# A nanobody against a gammaproteobacterial sulfurtransferase

The surface covered by this nanobody (VHH) was a largely helical patch on a sulfurtransferase from Gammaproteobacteria. Serines and glutamates clustered where a loop ran into a helix, with histidines and nonpolar side chains nearby and the target's N-terminal stretch along one edge.

Target sequence: MSKPPLYETPDKPVMADPSDPMSDLEEWSESRAHVLATEEGITLSDEHMALLHGLRELYRKNPHFHAREALECMEDRTAANGGKKHLYELFPKGPVRQACKIAGLPVPADAKNESFGSVM

Starting nanobody: EVQLLESGGGLVQPGGSLRLSCAASGFTFSIHDMSWVRQAPGKGPEWVSGITTTSYSKYYARSVKGRFTISRDNSKNTLYLQMNSLRAEDTAVYYCARINPLQWRPMTLSGVGYRGQGTLVTVSS

Computed backbone of the complex, before any changes:
């Protein structure tokens, strides 16, 4: 069952809240995530998808999260499967950069800076 | 070729239950968000329910929430709609629909890219 309740009907208008950070994002869905992942050379598994939802929840709570916060969020969710090492298996070109792109989120500024050297 | 084959419709009394199935073939079912749409006699189409590829999110029209349950089994390429507490106003042809991820908005008819031929549900005393 979905963790956050979502609207059930197009008859009930969603009043846009200008302070709601999700209102600034392009529309996103799991089907769209598969399209974005193909652009990154990744075939999404259920584990990938769970991480993407986790990042979107992090963004909803703190749209200015840093790359470290995103990485910690993802490491916590993969701890049983190898943690950080497993994350680089899931997102070989940089877990924070790739996961944010596929989740339809802006890439944190400090992930961009680290991408000029060692990828994050 | 893409195929969506709905089944499980029929005649049922008010308060009864039906379970609709949709067998999908000709595409990779597991990477598509899916929905149920219905069309009552003499009316335009109405979005009923939607489900994401992993079943992480499930959506329902207000008219059916609490009575209908959408589900999917990706290993069987099958979409389901469990309909309980049926009412006369639920009478319609029910369609399984594949969602186009480039044009889809949650809980709307926009972005329905393909649908089956439908299965008739009649709720009558």
């Amino acid at each position: 069952m979905s963790k956050p309740p979502l609207y059930e009907t197009p008859d009930k208008p969603v009043m846009a809240d200008p302070s709601d950070p999700m209102s600034d994002l392009e529309e996103w869905s799991e089907s769209r995530a598969h399209v974005l992942a193909t652009e990154e050379g990744i075939t999404l598994s259920d584990e990938h998808m769970a991480l993407l939802h986790g990042l979107r929840e992090l963004y909803r709570k703190n749209p200015h999260f840093h790359a470290r916060e995103a990485l910690e969020c993802m490491e916590d969710r993969t701890a049983a499967n190898g943690g950080k090492k497993h994350l680089y298996e899931l997102f070989p070109k940089g877990p924070v950069r790739q996961a944010c792109k596929i989740a339809g989120l802006p890439v944190p500024a400090d992930a961009k800076n680290e991408s000029f050297g060692s990828v994050m | 070729e893409v195929q969506l084959l709905e089944s499980g419709g029929g005649l049922v009394q008010p308060g009864g239950s039906l379970r609709l199935s949709c067998a999908a073939s000709g595409f990779t079912f597991s990477i598509h968000d899916m929905s149920w749409v219905r069309q009552a006699p003499g009316k335009g189409p109405e979005w009923v329910s939607g489900i994401t590829t992993t079943s992480y999110s499930k959506y329902y029209a207000r008219s059916v929430k609490g009575r209908f349950t959408i589900s999917r089994d990706n290993s069987k390429n099958t979409l389901y709609l469990q309909m309980n507490s049926l009412r006369a106003e639920d009478t319609a042809v029910y369609y399984c629909a594949r969602i186009n991820p480039l044009q889809w908005r949650p809980m709307t008819l926009s972005g329905v890219g393909y649908r089956g031929q439908g299965t008739l549900v009649t709720v009558s005393s």

Residues were numbered sequentially along each chain, without an antibody numbering scheme. All structures and outcomes were computed rather than measured, with each substitution judged by how a structure prediction model scored the interface. Every mutant was built on and compared with the current lead, meaning the best design up to that point.

## CDR1 and the surrounding packing

The first mutant carried Asp33Ser in CDR1. The binder's Asp33 had hydrogen-bonded to target Ser29 and Ser31 and rested against the latter, while lying close to the like charge of target Glu30.

This mutant was far inferior by the score, and the model could not place it reliably on the target. Any relief from charge repulsion was apparently outweighed by losing the carboxylate, whose hydrogen bonds a shorter, neutral serine would struggle to reproduce.

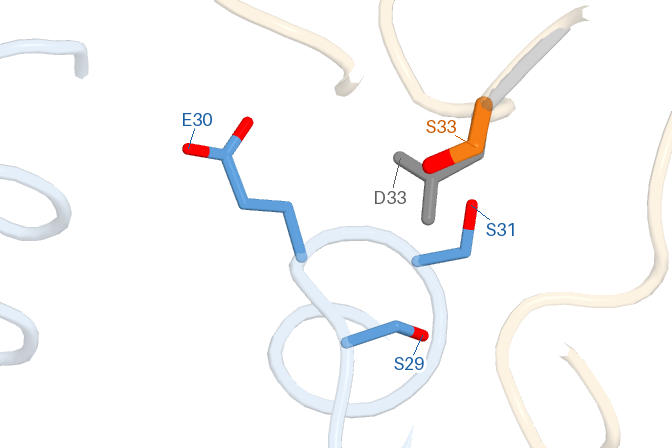
Asp33Ser laid onto the earlier pose, with the old side chain in gray, the new one in orange, and target Ser29, Glu30 and Ser31 in blue. Throughout, dashed lines are the polar contacts of just the one model drawn; the text counts only contacts that most of the models share.

Met107Gly changed a CDR3 residue that had lain against target Tyr7 and Glu8. The substitution was computed to be unfavorable and left no dependable pose. Glycine offers no side chain for packing and makes a loop more flexible, and either effect could have unsettled the starting arrangement.

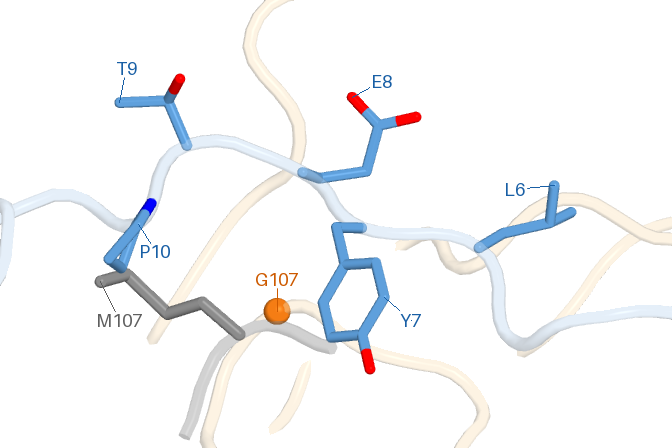
Met107Gly beside the target segment from Leu6 to Pro10.

The next mutant combined His32Ser, Tyr56Lys and Pro101Asp, one in each CDR. Binder His32 had grazed target Ser31, Tyr56 had leaned on target His53, and Pro101 had fitted against target Ser31 and Val35.

The combination was computed to be strongly unfavorable, so the starting design remained the current lead. No convincing complex was predicted. Lost aromatic packing or a new charge beside the nonpolar valine could have been responsible, but the substitutions were not tested separately.

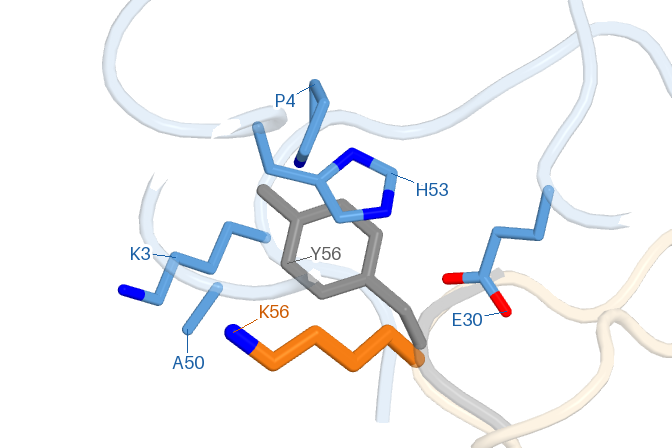
Tyr56Lys laid onto the earlier pose, with target residues including Glu30, Ala50 and His53.

## CDR3 beside target Glu27 and Ser29

Trp104Lys exchanged a bulky CDR3 aromatic, which had rested on target Ser29, for a flexible, positively charged side chain. The mutant was superior by the score and became the current lead.

The nanobody shifted, bringing its Pro106 against target Ser29, while Lys104 only brushed target Glu27. A positive charge suits this acidic neighborhood in principle, but so faint a contact suggested that the benefit came from removing the large ring and letting the loop resettle.

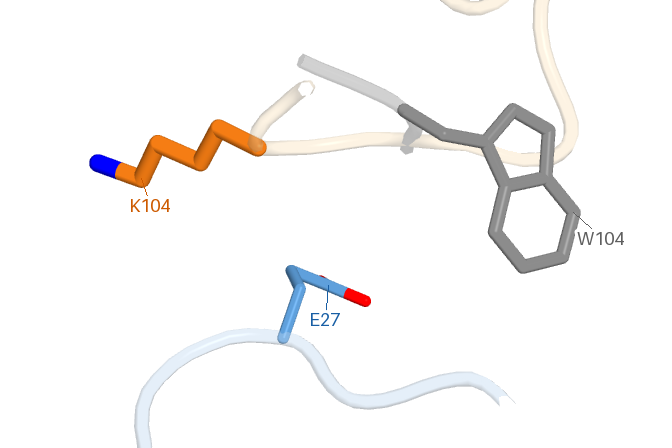
Trp104Lys near target Glu27, with the old binder laid onto the new pose.

Met107Phe followed, in a pose where the binder's methionine no longer held a steady contact with the target. Its effect was computed to be neutral, and it was not kept. The pose moved, but the phenylalanine merely skimmed target Ser29, probably burying too little surface to matter.

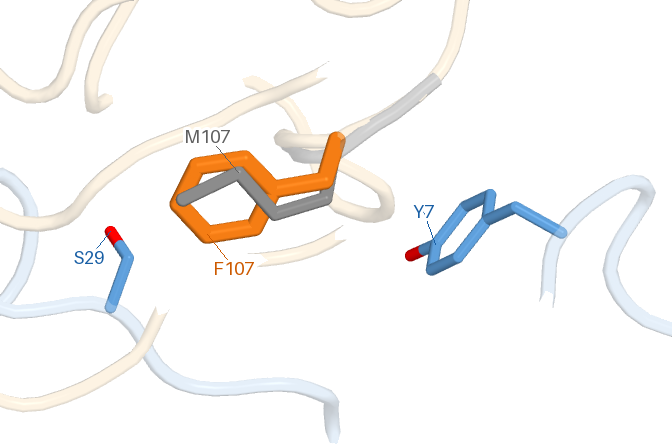
Met107Phe with target Tyr7 and Ser29, the old binder laid onto the new pose.

## CDR2 around target Glu30

Thr52Asp, Ser55Ile and Tyr56His were made together in CDR2. Binder Thr52 had packed against target Glu30 and hydrogen-bonded to it, Ser55 had just reached the same glutamate, and Tyr56 had lain against target His53.

By the score, this mutant was greatly inferior to the current lead. It had no trustworthy pose to inspect. Replacing a hydrogen-bond donor with a negative charge beside the glutamate was a plausible cause, although the other substitutions may have contributed.

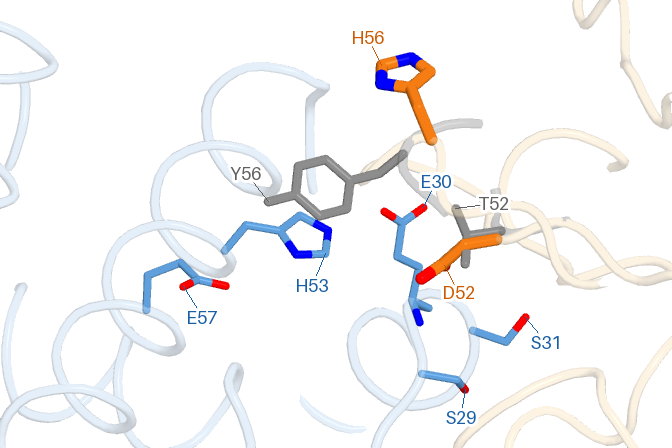
Tyr56His and Thr52Asp laid onto the earlier pose, with target Ser29, Glu30, Ser31, His53 and Glu57.

Thr52Ser on its own removed a methyl group from that same hydrogen-bonding partner of target Glu30. It was computed to be favorable and joined Lys104 in the current lead.

Binder Ser52 preserved both the hydrogen bond and the packing as the pose adjusted. Since the contacts were of the same kind, they did not explain the gain, though a less crowded hydroxyl may have approached the carboxylate more easily.

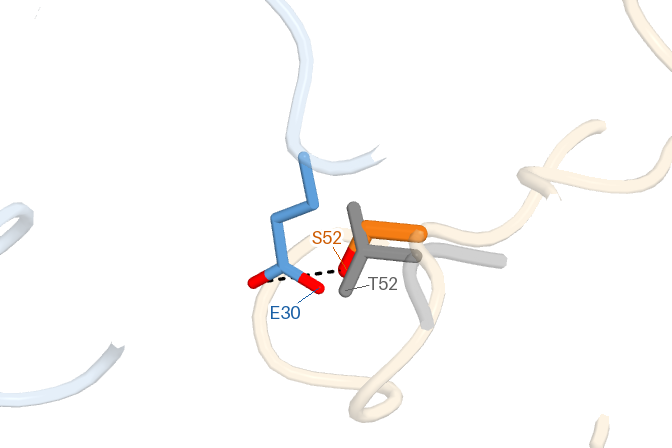
Thr52Ser next to target Glu30.

## CDR3 and its neighboring loops

Met107Phe was tried again with Ser52 in place, the binder's methionine still lacking a stable partner. The mutant was about level with the current lead by the score and was set aside. In the shifted pose, Phe107 grazed target Ser29 and binder Leu109 settled against target Tyr7, but this extra packing at the edge evidently added little.

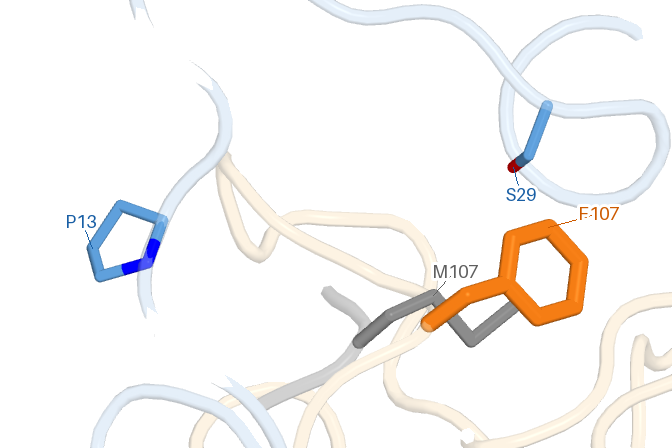
Met107Phe with target Pro13 and Ser29.

Another mutant joined Thr53Val in CDR2 with Arg105Leu and Thr108Ser in CDR3. Binder Thr53 had held target Glu30 through packing and through both side-chain and backbone hydrogen bonds. Arg105, salt-bridged to target Glu27 in the starting design, by now touched it only lightly, and Thr108 had no regular contact.

The set was computed to be unfavorable. The pose moved, with Leu105 still brushing target Glu27 and Ser108 remaining free. Val53 kept the packing and backbone bond to target Glu30 but lost the side-chain bond. Valine resembles threonine in shape and lacks its hydroxyl, making that loss the likeliest explanation, though it was not isolated.

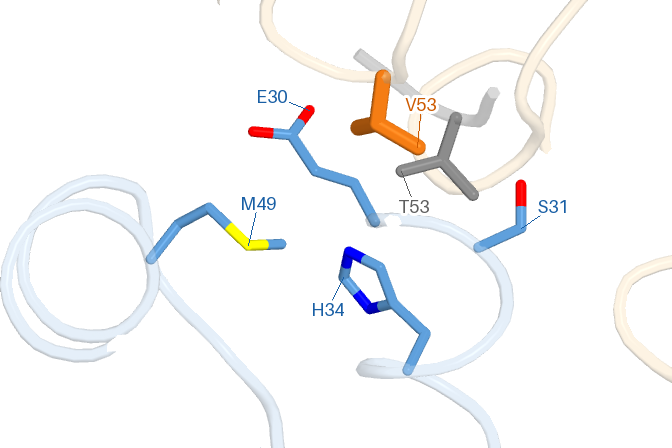
Thr53Val among target Glu30, Ser31, His34 and Met49.

His32Tyr, Pro106Glu and Thr108Ser came next. Binder His32 had made glancing contact with target Ser31, as had Pro106 with target Glu27 and Ser29, while Thr108 had no steady partner.

Together they were computed to make no real difference and were not carried forward. Tyr32 just reached target Ser31, and Glu106 just reached target Glu27. As the nanobody moved, its Leu102 gained packing against target Val35 while its Asp33 lost the hydrogen bond to target Ser29, so gain and loss may have cancelled.

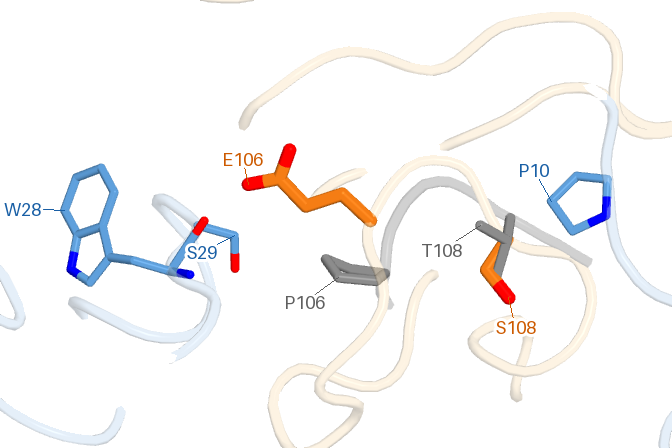
Pro106Glu and Thr108Ser with target Pro10, Trp28 and Ser29, the old binder laid onto the new pose.

Gln103Ala, Met107Phe and Gly113Asp altered CDR3 residues that had all lacked steady contact with the target. This mutant was superior by the score, and all three substitutions passed into the current lead.

Ala103 and Asp113 formed no lasting contacts, and Phe107 only skimmed target Pro10 and Ser29. The pose shifted, however, and binder Leu102 came to rest on target Val35, this time without costing Asp33 a hydrogen bond. An indirect effect on loop shape seemed plausible. No single substitution could be credited, and Met107Phe alone had been neutral.

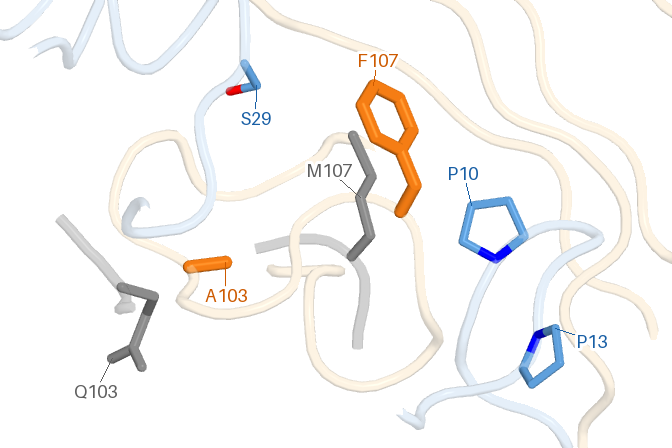
Met107Phe and Gln103Ala with target Pro10, Pro13 and Ser29.

Leu109Gln put a polar amide in place of a CDR3 leucine that had lightly touched target Leu6. The score was essentially unchanged, and leucine stayed. The glutamine found no consistent partner, suggesting that the original nonpolar contact had been worth little.

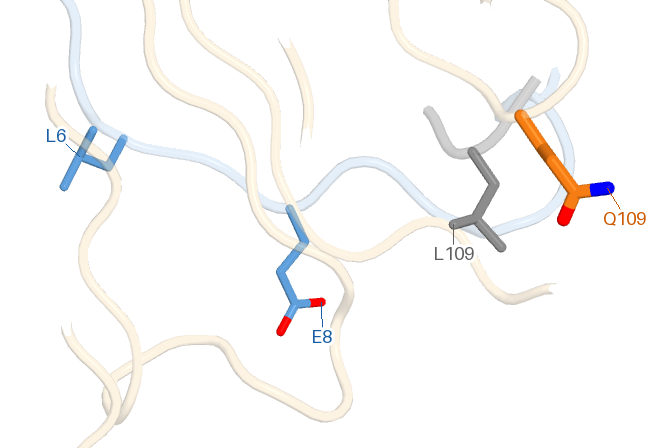
Leu109Gln near target Leu6 and Glu8.

## The contacts around target Ser31

Asp33Ser was repeated on the current lead. Here the binder's aspartate had hydrogen-bonded to target Ser29 and Ser31, including the latter's backbone, and still sat near target Glu30.

The substitution was again computed to be strongly unfavorable, with no reliable placement of the nanobody. Seeing this in both backgrounds suggested that the changes in CDR2 and CDR3 had not relieved the dependence on the aspartate's hydrogen bonds.

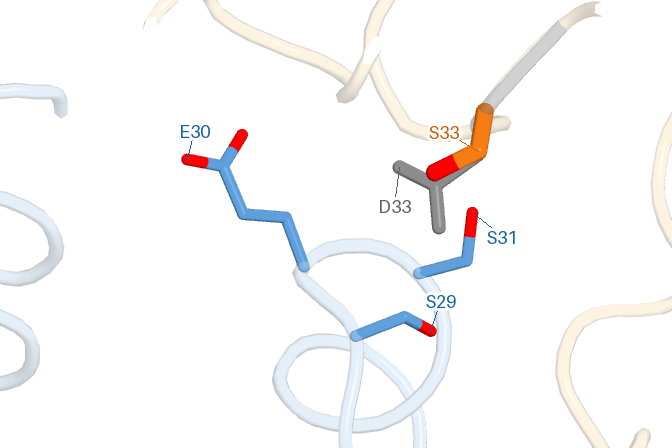
Asp33Ser laid onto the earlier pose beside target Ser29, Glu30 and Ser31.

Pro101Ala, Pro106Leu and Thr108Asn were then combined in CDR3. Binder Pro101 had sat against target Ser31 and Val35, Pro106 had packed against target Glu27 and Ser29, and Thr108 had remained unengaged. The mutant was neither superior nor inferior by the score, so the current lead stood.

Its contacts nevertheless changed considerably. Ala101 kept target Ser31, lost target Val35 and made a backbone hydrogen bond to target Arg32. Leu106 lay along target Glu27, Trp28 and Ser29, with a backbone bond to the glutamate, while Asn108 stayed free. In the shifted pose, binder Arg105 regained its salt bridge to target Glu27, and binder Thr53 and Phe107 gained packing. However, binder Ile31 and Asp33 lost backbone bonds to target Ser31, which may have offset these additions.

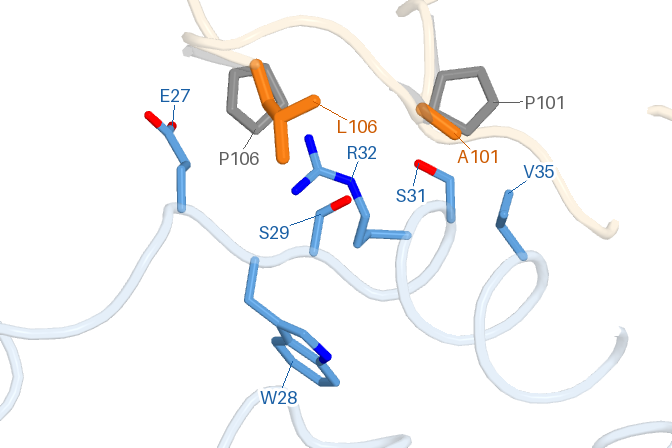
Pro106Leu and Pro101Ala with target Glu27, Trp28, Ser29, Ser31, Arg32 and Val35.

Ile31Asn and Asp33Arg in CDR1 were accompanied by Thr108Tyr in CDR3. Binder Ile31 had leaned on target His34 and made a backbone hydrogen bond to target Ser31. Asp33 had bonded to target Ser29 and Ser31, and Thr108 had no stable contact.

The result was far inferior by the score, and no credible pose emerged. A long, positive arginine probably could not replace a compact hydrogen-bond acceptor, even with target Glu30 nearby, though the other substitutions could have shared the blame.

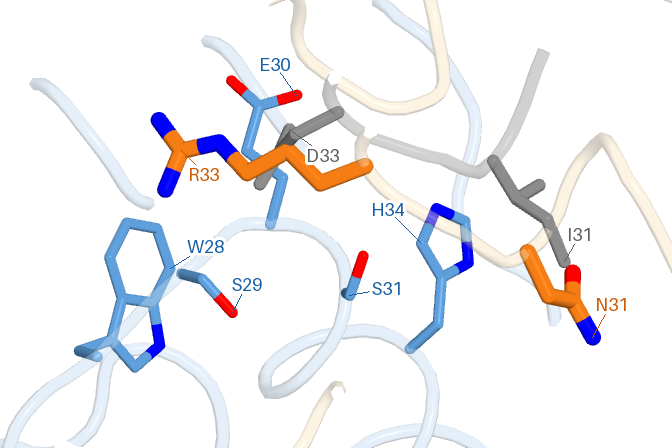
Asp33Arg and Ile31Asn laid onto the earlier pose, with target Trp28 through Ser31 and His34.

Asp33His placed an imidazole ring where the binder's carboxylate had engaged target Ser29 and Ser31. It was computed to be highly unfavorable, leaving the nanobody's position uncertain. Histidine can form hydrogen bonds, as can serine, so polarity alone appeared insufficient. The site seemed to need the size and geometry of aspartate.

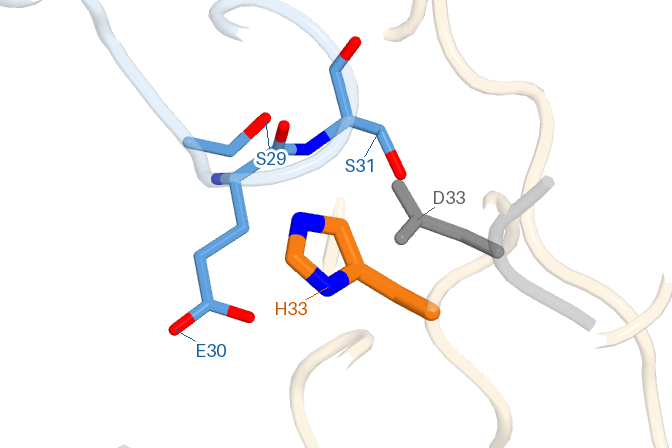
Asp33His laid onto the earlier pose, with target Ser29, Glu30 and Ser31.

## The CDR3 rim

Lys104Asn removed the positive charge from a binder residue that had only brushed target Glu27. The change was computed to be neutral, and lysine was retained. Asparagine made similarly faint contact in a shifted pose, supporting the idea that the earlier gain here owed more to losing tryptophan than to adding charge.

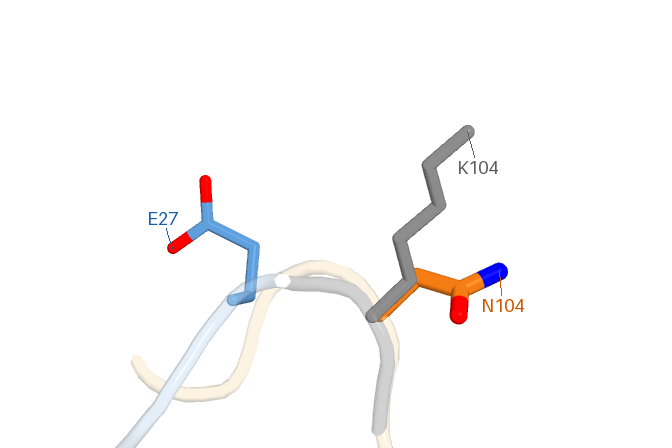
Lys104Asn near target Glu27, with the old binder laid onto the new pose.

Ser110Gly removed a small CDR3 side chain that had no persistent contact with the target. By the score, the mutant roughly matched the current lead, which was kept. The pose moved but glycine also stayed unengaged, consistent with a position that contributed little to the interface.

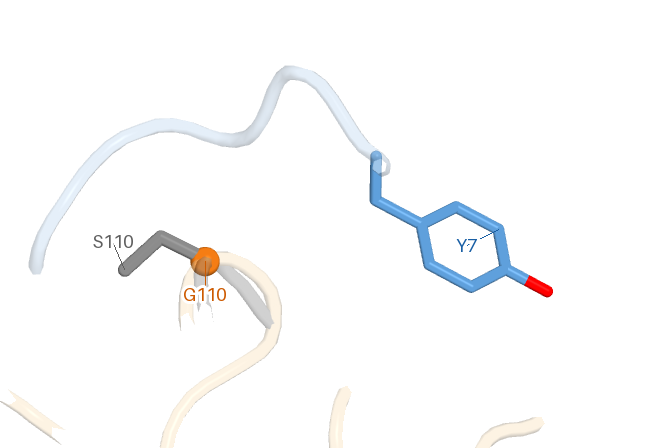
Ser110Gly with target Tyr7, the old binder laid onto the new pose.

## The whole interface

The best design overall carried Thr52Ser, Gln103Ala, Trp104Lys, Met107Phe and Gly113Asp. It was far superior to the starting nanobody by the score, and its interface was predicted with confidence.

Final sequence: EVQLLESGGGLVQPGGSLRLSCAASGFTFSIHDMSWVRQAPGKGPEWVSGISTTSYSKYYARSVKGRFTISRDNSKNTLYLQMNSLRAEDTAVYYCARINPLAKRPFTLSGVDYRGQGTLVTVSS

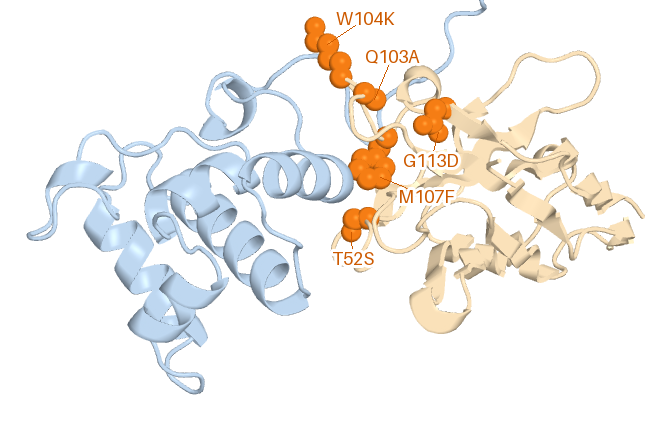
The final complex, with the target in pale blue, the binder in pale orange and the side chains that differ from the start as orange spheres.

Above all, the predictions favored a binder that satisfied the polar groups of target Ser29, Glu30 and Ser31. That meant aspartate at binder position 33 for the serines, and small hydroxyl-bearing residues at 52 to 54 around the glutamate, with serine preferred to threonine at 52.

Packing surrounded this center in the best model: binder Ile31 on target His34, Thr54 on target Met49, Tyr56 on target His53, Pro101 and Leu102 on target Val35, and Pro106 on target Glu27 and Ser29. Framework Pro45 and Trp47 covered target Leu6 and Pro10. None of these was changed alone, and both CDR3 prolines could be replaced in one neutral mutant. The rim was more permissive, accepting lysine or asparagine at binder position 104, methionine or phenylalanine at 107, and changes at 109 and 110.

The predictions argued against replacing binder Asp33, keeping tryptophan at 104 or, at least in the starting pose, putting glycine at 107. More tentatively, since the evidence came from combined substitutions, they favored keeping the hydroxyl at 53 and the tyrosine at 56, and avoiding acidic side chains at 52 and 101.